# Minibinder designs against an ANTAR domain-containing protein

Target, an ANTAR domain-containing protein: MTPAEGTMISKPRSGPDEPHATAAEPDRIVELEEEIGQLKEAVTSHAVVDQAIGVLVALGRVTPDQGWAVLREVSQHTNIKLRCVAEMILIWGHSGDDLPPDVRATLEDTLDRCGPTQLPGAPPVPPAD

Starting minibinder: SPKREFSSWEDAFDWGYAEMTSSPEKFRRFLELALKSSYGNLMAAALEVAYQRGGKEGLRELLKNPEFRRRFLEIVERVNQ

Folding the sequences together gives this model.
């Protein structure tokens, strides 16, 4: 028996109004909407972390595995949730500004320990524009 | 543009860059296909930031990673389908 069948992700909610989702009783519809909401939040959090890893790969010249390790270490050292660190890195990647000083210091120190794994001459992490 | 065999990575990159930047519609399609690729959000973000911060040279530096090279060409080919 598979656990996934018990979550009933068989029918995603379509739009804010559900004119066709009348196959289930009201309690089941609410149950499914809660599961969909939980899945969307989990997917959104994973997507943000993956995006931040992409920023680190592009700007920090690290591998995807190293980018993940950098995010985790920064989160652990600063005691800031991983998703929040990832969001800060996304903003920093696009604008080059607004990292809190402790996050920036930890990020820079962690990237220095990983070092560039790319070809010599990889560009440094760009400063704020 | 028709597909072609390339004698070097640099030729393939120059072709692919020219294809995906030939119009805003192709560039948007390229990013959408990158989002659907195996690395999904990671790939799309890396490509977008590399281009935003470094243009063609930024992309060239990112694509020194062989895994990203292969995926880049695959995505460019799909843009033309």
């Amino acid at each position: 028996m598979t656990p996934a069948e018990g979550t009933m992700i068989s029918k995603p909610r379509s739009g804010p109004d559900e004119p066709h989702a009348t196959a289930a009783e009201p309690d089941r519809i609410v149950e499914l909407e809660e599961e969909i909401g939980q899945l969307k939040e989990a997917v959104t959090s994973h997507a943000v972390v993956d995006q931040a890893i992409g920023v680190l790969v592009a700007l920090g010249r690290v591998t995807p595995d190293q980018g993940w390790a950098v995010l985790r270490e920064v989160s652990q050292h600063t005691n800031i949730k991983l998703r929040c660190v990832a969001e800060m890195i996304l903003i920093w990647g696009h604008s080059g500004d607004d990292l809190p000083p402790d996050v920036r210091a930890t990020l820079e120190d962690t990237l220095d320990r990983c070092g560039p794994t790319q070809l010599p001459g990889a560009p440094p992490v760009p400063p704020a524009d | 543009s028709p597909k072609r065999e390339f004698s070097s990575w640099e030729d393939a990159f120059d072709w692919g860059y020219a294809e995906m930047t030939s119009s805003p519609e192709k560039f948007r399609r390229f990013l959408e296909l990158a989002l659907k690729s195996s690395y999904g959000n990671l790939m799309a973000a890396a490509l977008e930031v590399a281009y935003q911060r470094g243009g063609k040279e930024g992309l060239r530096e990112l694509l020194k990673n062989p895994e990203f090279r292969r995926r880049f060409l695959e995505i460019v080919e799909r843009v033309n389908q």

All structures and binding outcomes here were computed rather than measured.

## 1. Glu48→Tyr

Glu48, in the binder's third helix, only grazed target His94. Following Glu48→Tyr, the complex was predicted to be less stable, and the starting design remained the running best. The variant could not be placed reliably on the target. A bulky, neutral ring may have suited the edge of His94 less well than a flexible carboxylate.

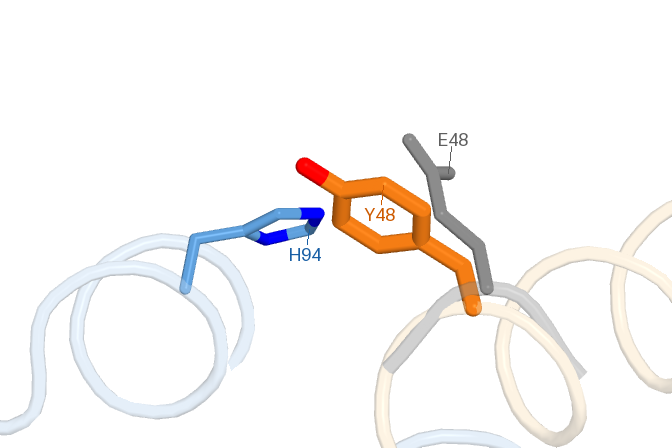
Binder Glu48→Tyr overlaid on the earlier pose near target His94, with the old side chain in gray, the new one in orange and target residues in blue. The close-ups each come from a single predicted structure, whose polar contacts are dashed; the description keeps to bonds found in a majority of the models.

## 2. Leu62→Asn

Leu62, in the binder's fourth helix, rested against target Ala58. The predicted call on Leu62→Asn was much reduced binding, and it was dropped. No dependable binding arrangement emerged. Asparagine is polar and probably made a poor partner for alanine's methyl group, though leucine may also have supported the binder's own fold.

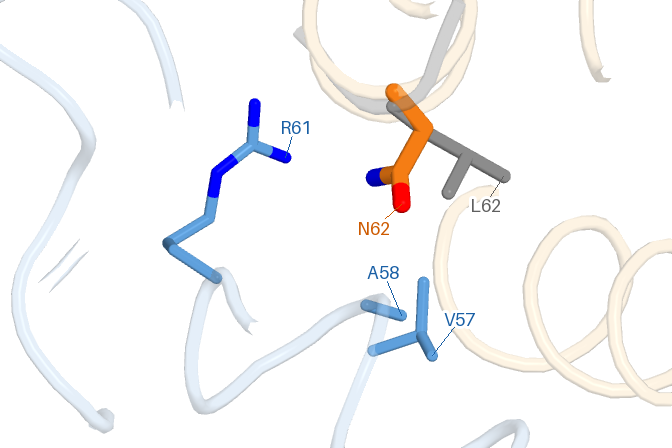
Binder Leu62→Asn overlaid on the earlier pose, with target Val57, Ala58 and Arg61.

## 3. Arg53→Pro

Arg53, in the binder's third helix, lay against target Leu59 and hydrogen-bonded to the backbone of target Gly93. With Arg53→Pro, predicted binding weakened sharply, so arginine stayed. The variant's position on the target was uncertain. Proline lacks arginine's reach and hydrogen-bond donors, and it could also have distorted the helix.

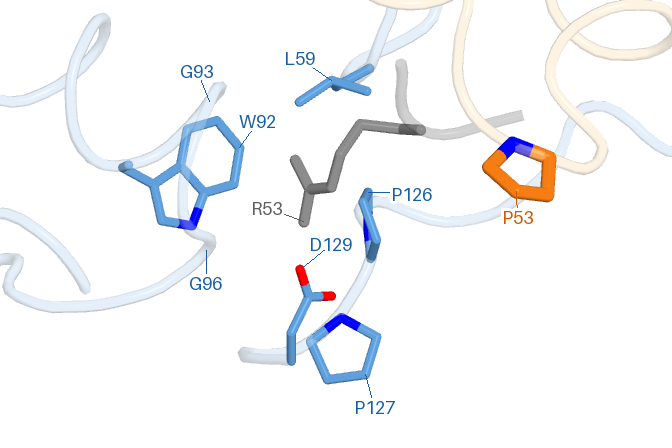
Binder Arg53→Pro overlaid on the earlier pose, with target residues including Leu59, Trp92 and Gly93.

## 4. Arg53→Ile

This design put isoleucine in place of the same binder arginine, the partner of target Leu59 and Gly93. With the mutation included, the binder was expected to fall far short of the running best, and it was set aside. Again there was no trustworthy pose. Isoleucine fits a helix better than proline, so their shared result suggested that arginine's length and polar tip mattered.

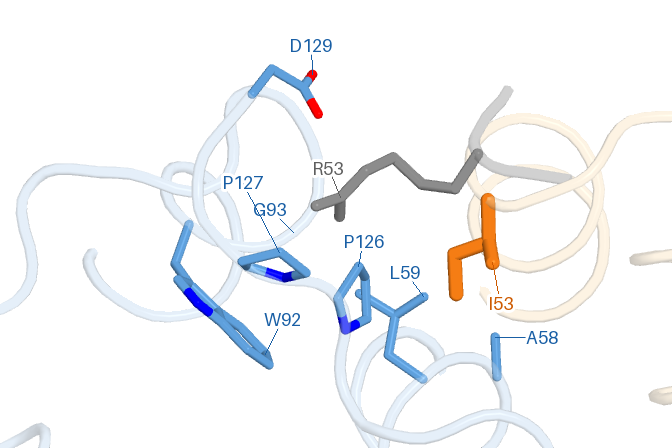
Binder Arg53→Ile overlaid on the earlier pose, with target residues including Ala58, Leu59, Trp92 and Gly93.

## 5. Asn65→Gln

Asn65, in the loop after the binder's fourth helix, had no consistent contact with the target. Following Asn65→Gln, the modelled complex was much more stable, and this design became the running best.

Gln65 hydrogen-bonded to the backbone of Val62 in a target loop, and the binder settled into a different position. Binder Glu61 now lay against target Arg61, and binder Phe68 met target Pro64. Meanwhile binder Leu42 left that proline, and binder Gln52 loosened from target His94. Glutamine carries the same amide as asparagine on an arm one carbon longer, which probably brought the target backbone within reach.

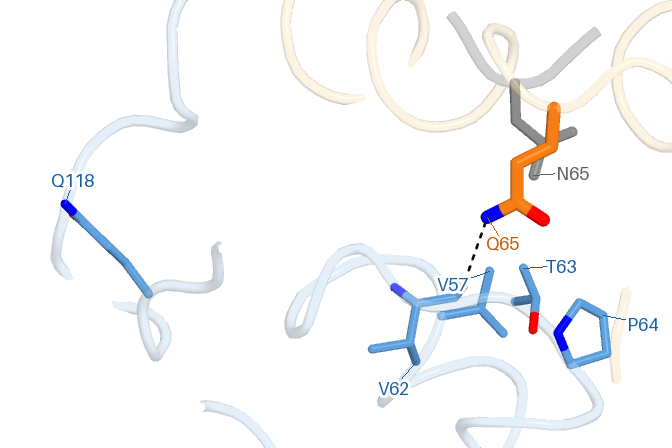
Binder Asn65→Gln, with target residues including Val57, Val62, Thr63 and Pro64.

## 6. Ala46→Ile

Ala46, in the binder's third helix, sat against target Gly54. Ala46→Ile was predicted to reduce binding greatly and was not kept. The model found no convincing way to seat this variant. Glycine lets a neighboring helix approach very closely, and a branched side chain probably could not fit in the gap.

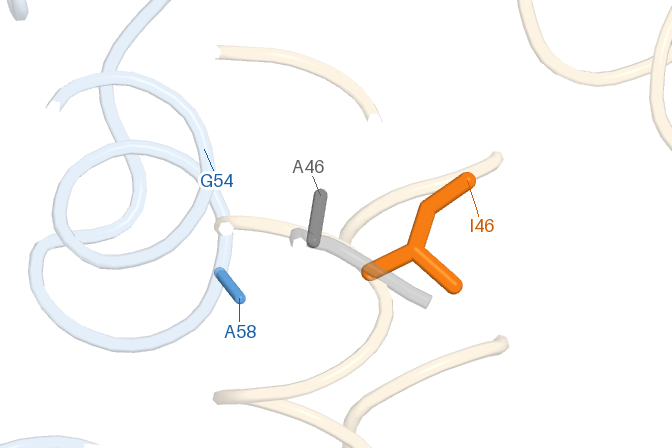
Binder Ala46→Ile overlaid on the earlier pose, with target Gly54 and Ala58.

## 7. Phe68→Gln

Phe68, in the binder's fifth helix, covered target Val57 and Pro64. With Phe68→Gln, computed binding weakened severely, and the running best stood. The structure of the complex was left in doubt. Valine and proline present a nonpolar surface, which an amide would likely cover less favorably than an aromatic ring.

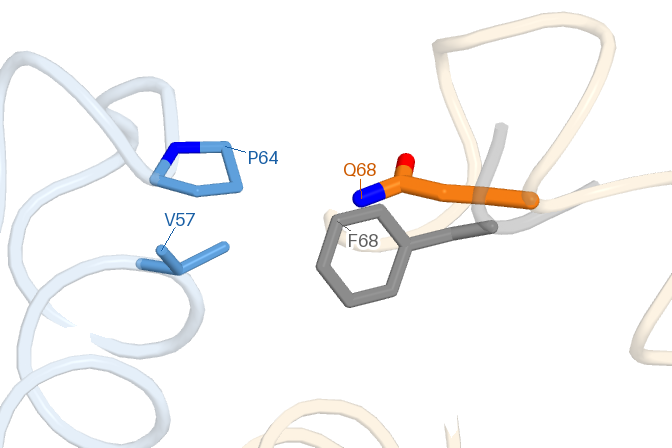
Binder Phe68→Gln overlaid on the earlier pose, with target Val57 and Pro64.

## 8. Glu48→Tyr

This mutation was tried again, now alongside Gln65, with binder Glu48 still only brushing target His94. The variant was expected to underperform the running best, so glutamate was retained. The binder moved on the target, yet Tyr48 made only slight contact with His94. The larger ring apparently gained no useful grip in exchange for the lost carboxylate.

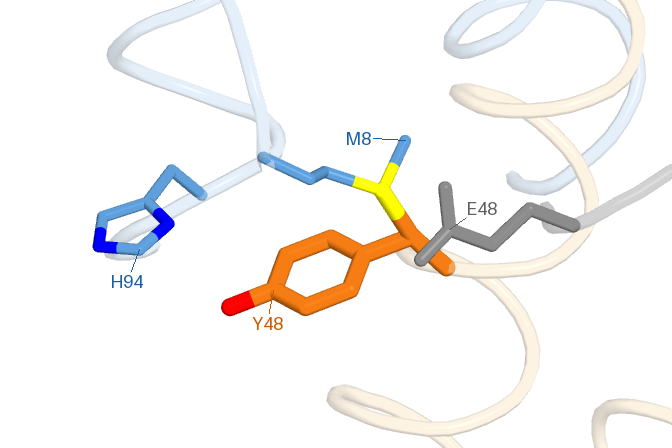
Binder Glu48→Tyr, with target Met8 and His94.

## 9. Gln65→Asp

The binder's loop residue Gln65 hydrogen-bonded to the backbone of target Val62. Following Gln65→Asp, the predicted complex was far less stable, and the mutation was discarded. No reliable pose was obtained. Aspartate is shorter and normally cannot donate a hydrogen bond, so it would be a poor substitute if the partner was a backbone carbonyl.

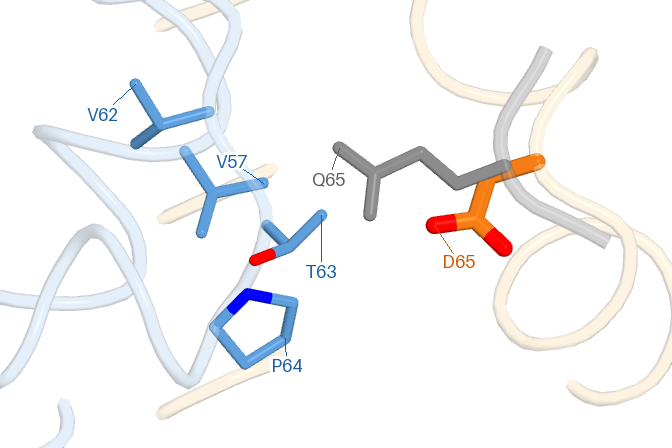
Binder Gln65→Asp overlaid on the earlier pose, with target Val57, Val62, Thr63 and Pro64.

## 10. Leu35→Lys

Leu35, in the binder's second helix, had no lasting contact with the target. The predicted call on Leu35→Lys was enhanced binding, and it joined Gln65 in the running best. Lys35 formed no persistent contact either, so the interface did not explain the gain. Lysine may simply have suited a partly exposed position better.

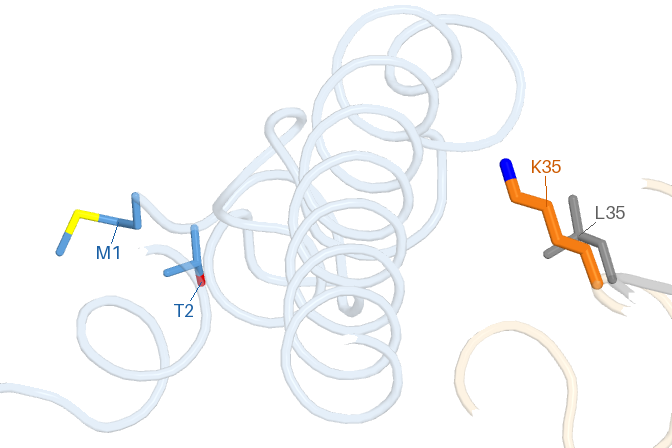
Binder Leu35→Lys, with target Met1 and Thr2.

## 11. Phe68→Gln

This mutation was repeated with Lys35 present, while binder Phe68 still leaned on target Val57 and Pro64. With glutamine there, predicted binding again weakened greatly, and phenylalanine stayed. As before, the variant had no well-defined placement. Agreement between the two backgrounds supported the idea that this patch preferred a nonpolar partner.

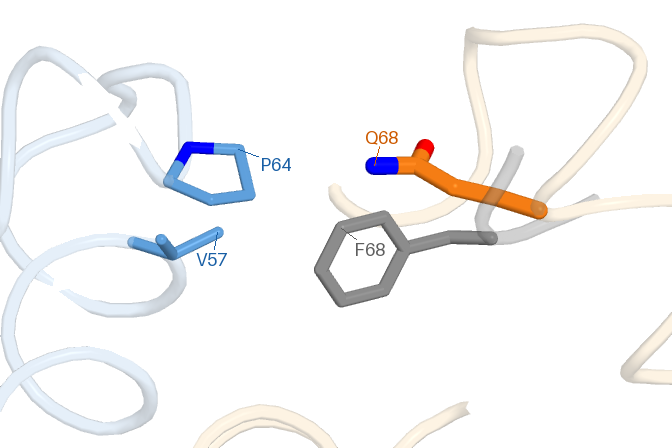
Binder Phe68→Gln overlaid on the earlier pose, beside target Val57 and Pro64.

## 12. Gln52→Ile

Gln52, in the binder's third helix, had originally hydrogen-bonded to the backbone of target His94 but by now only skimmed that residue. With Gln52→Ile included, the binder was expected to outbind the running best, and the mutation was carried forward with Lys35 and Gln65.

Ile52 was just as marginal a partner for His94, but binder Val49, one helical turn away, gained contact with target Val55. The benefit may have been indirect, with isoleucine helping its neighbor settle into the nonpolar surface.

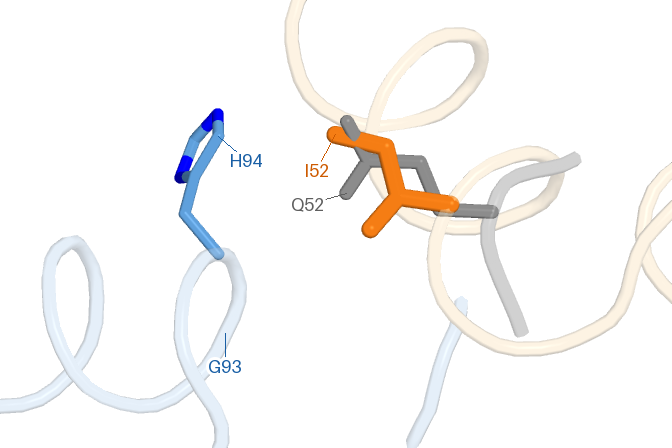
Binder Gln52→Ile, with target Gly93 and His94.

## 13. Ala46→Asn

Binder Ala46 still nestled against target Gly54. Following Ala46→Asn, the computed complex was much less stable, and the running best was unchanged. The binder's placement became unreliable. Asparagine is polar where isoleucine is hydrophobic, but both are larger than alanine, which pointed to crowding as the common cause.

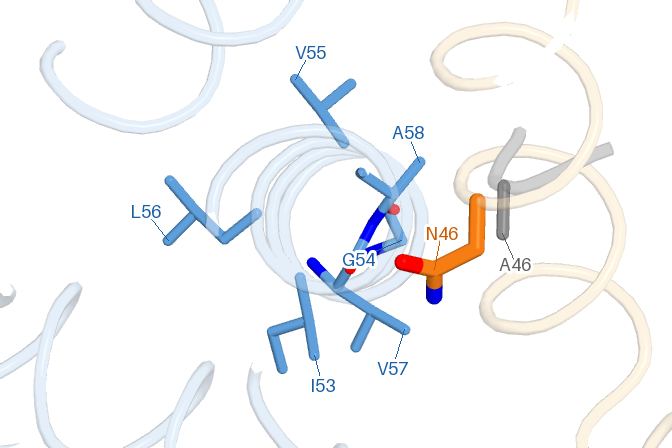
Binder Ala46→Asn overlaid on the earlier pose, with target Ile53 through Ala58.

## 14. Ala46→Leu

Leucine was next to replace the binder alanine facing target Gly54. The prediction for Ala46→Leu was a steep reduction in binding, and it was not adopted. No credible pose resulted. Leucine favors helices and branches farther from the backbone than isoleucine, so the obstacle was more likely bulk than poor helix formation.

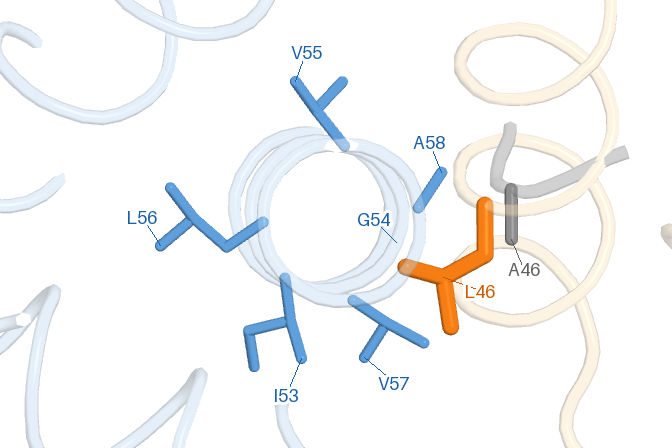
Binder Ala46→Leu overlaid on the earlier pose, with target Gly54 and its neighbors from Ile53 to Ala58.

## 15. Gln65→Gly

This design removed the side chain of binder Gln65, which bonded to the backbone of target Val62. With Gln65→Gly, modelled binding weakened greatly, so glutamine was kept.

Gly65 had no regular target contact, and the binder changed position. Binder Phe68 lost target Pro64, while binder Glu48 lost the hydrogen bond and close contact it had by then formed with target His94. These wider losses suggested that Gln65 helped orient the whole binder, although a more flexible loop could also have contributed.

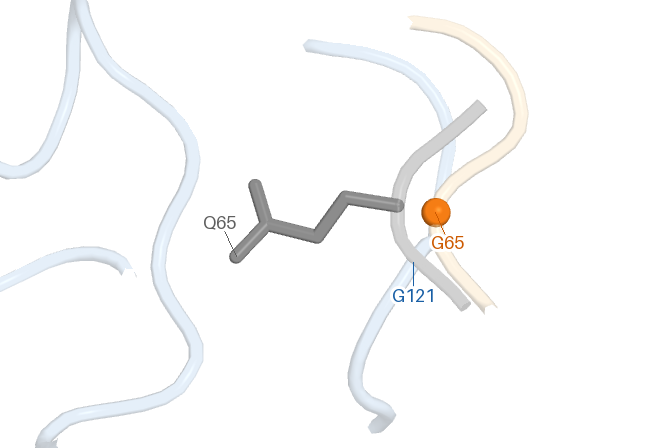
Binder Gln65→Gly, with the earlier binder overlaid on the new pose and target Gly121 shown.

## 16. Ala46→Ile

Isoleucine was retried at binder Ala46, opposite target Gly54, now with Lys35 and Ile52 present. The variant was expected to trail the running best by a wide margin, and alanine remained. Once more it could not be positioned with confidence. The intervening mutations had apparently opened no extra room over the glycine.

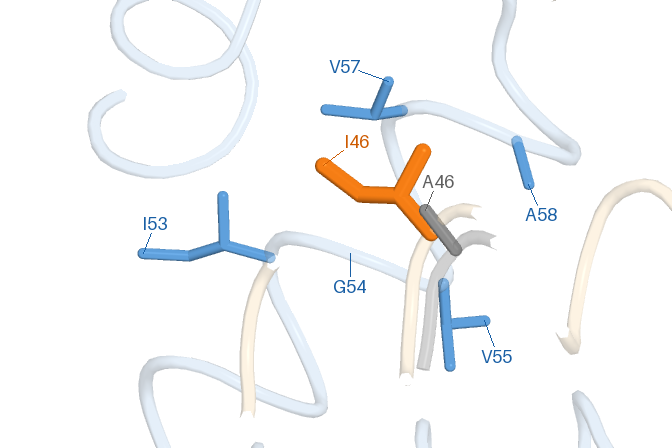
Binder Ala46→Ile overlaid on the earlier pose, with target Ile53, Gly54, Val55, Val57 and Ala58.

## 17. Phe68→Leu

The ring of binder Phe68 spanned target Val57 and Pro64. Following Phe68→Leu, the complex was predicted to be about equally stable, and the running best kept phenylalanine.

Leu68 only grazed Val57, but binder Leu42 regained target Pro64, and binder Leu62 made contacts with target Val57 and Ala58 that the running best lacked. These leucines appeared to make up for the missing ring. Given the glutamine results, nonpolar character seemed more important here than aromaticity.

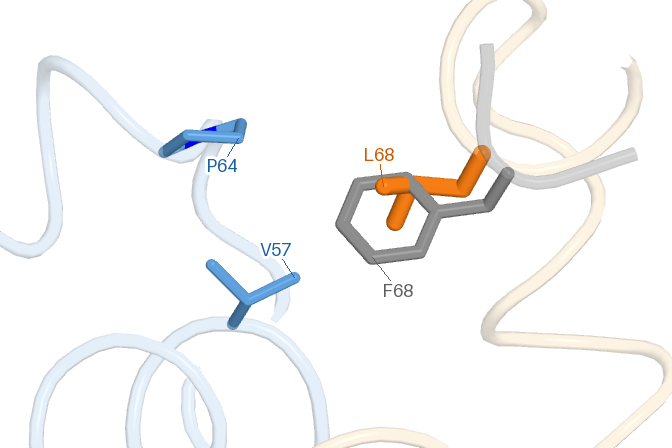
Binder Phe68→Leu, with target Val57 and Pro64.

## 18. Gln65→Lys

Here lysine replaced binder Gln65, the hydrogen-bond partner of the target's Val62 backbone. The predicted call was greatly reduced binding, and the mutation was left out.

Lys65 lay against target Val57 instead of making that bond, and binder Leu42 took over target Pro64 from binder Phe68. Lysine has both length and a donor group, so those alone were not enough. Together with asparagine, aspartate and glycine, it suggested that the site favored a neutral amide at glutamine's particular reach.

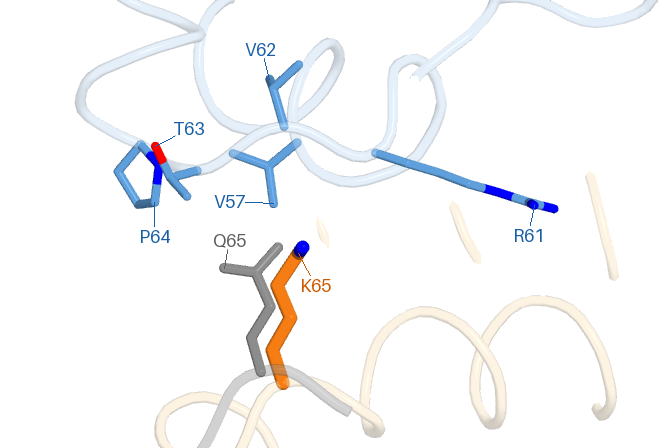
Binder Gln65→Lys, with target Val57, Arg61, Val62, Thr63 and Pro64.

## The best design and what the target favored

The best design combined Leu35→Lys, Gln52→Ile and Asn65→Gln. It was predicted to bind far better than the starting design, with a confidently modelled interface.

Final sequence: SPKREFSSWEDAFDWGYAEMTSSPEKFRRFLELAKKSSYGNLMAAALEVAYIRGGKEGLRELLKQPEFRRRFLEIVERVNQ

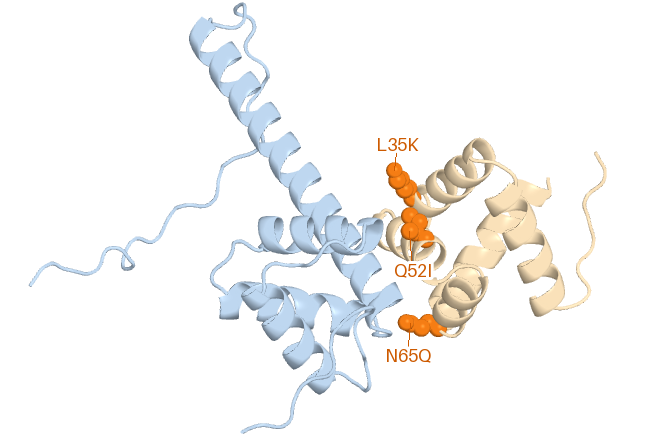
The final complex, with the target in pale blue, the binder in pale orange and the side chains that differ from the start as orange spheres.

The predictions favored a binder helix lying closely along the target's Asp50 to Leu59 stretch. Binder Ala46 needed to stay small over target Gly54. Around it, binder Leu42 met target Asp50, Ile53 and Gly54, and binder Val49 met target Val55, Ala58, Leu59, Gly93 and His94. Binder Asn41 and Ala45 lay against target Gln51. Those four neighbors were never varied, so their preferences remained open.

Polar contacts flanked this center. On one side, binder Arg53 reached across target Leu59 to the backbone of target Trp92 and Gly93, and binder Glu48 hydrogen-bonded to target His94. On the other, binder Gln65 bonded to the backbone of target Val62, giving the largest predicted gain, near an untested salt bridge between binder Glu61 and target Arg61.

Target Val57 and Pro64 favored nonpolar cover, supplied by binder Phe68 with binder Tyr39 also on the proline, and leucine at 68 was tolerated. Binder Lys35 and Ile52 were favored despite little or no direct contact. The changes to avoid in the binder, by these predictions, were anything larger than alanine at 46, tyrosine at 48, proline or isoleucine at 53, polar amides at 62 or 68, and shorter or charged replacements for Gln65.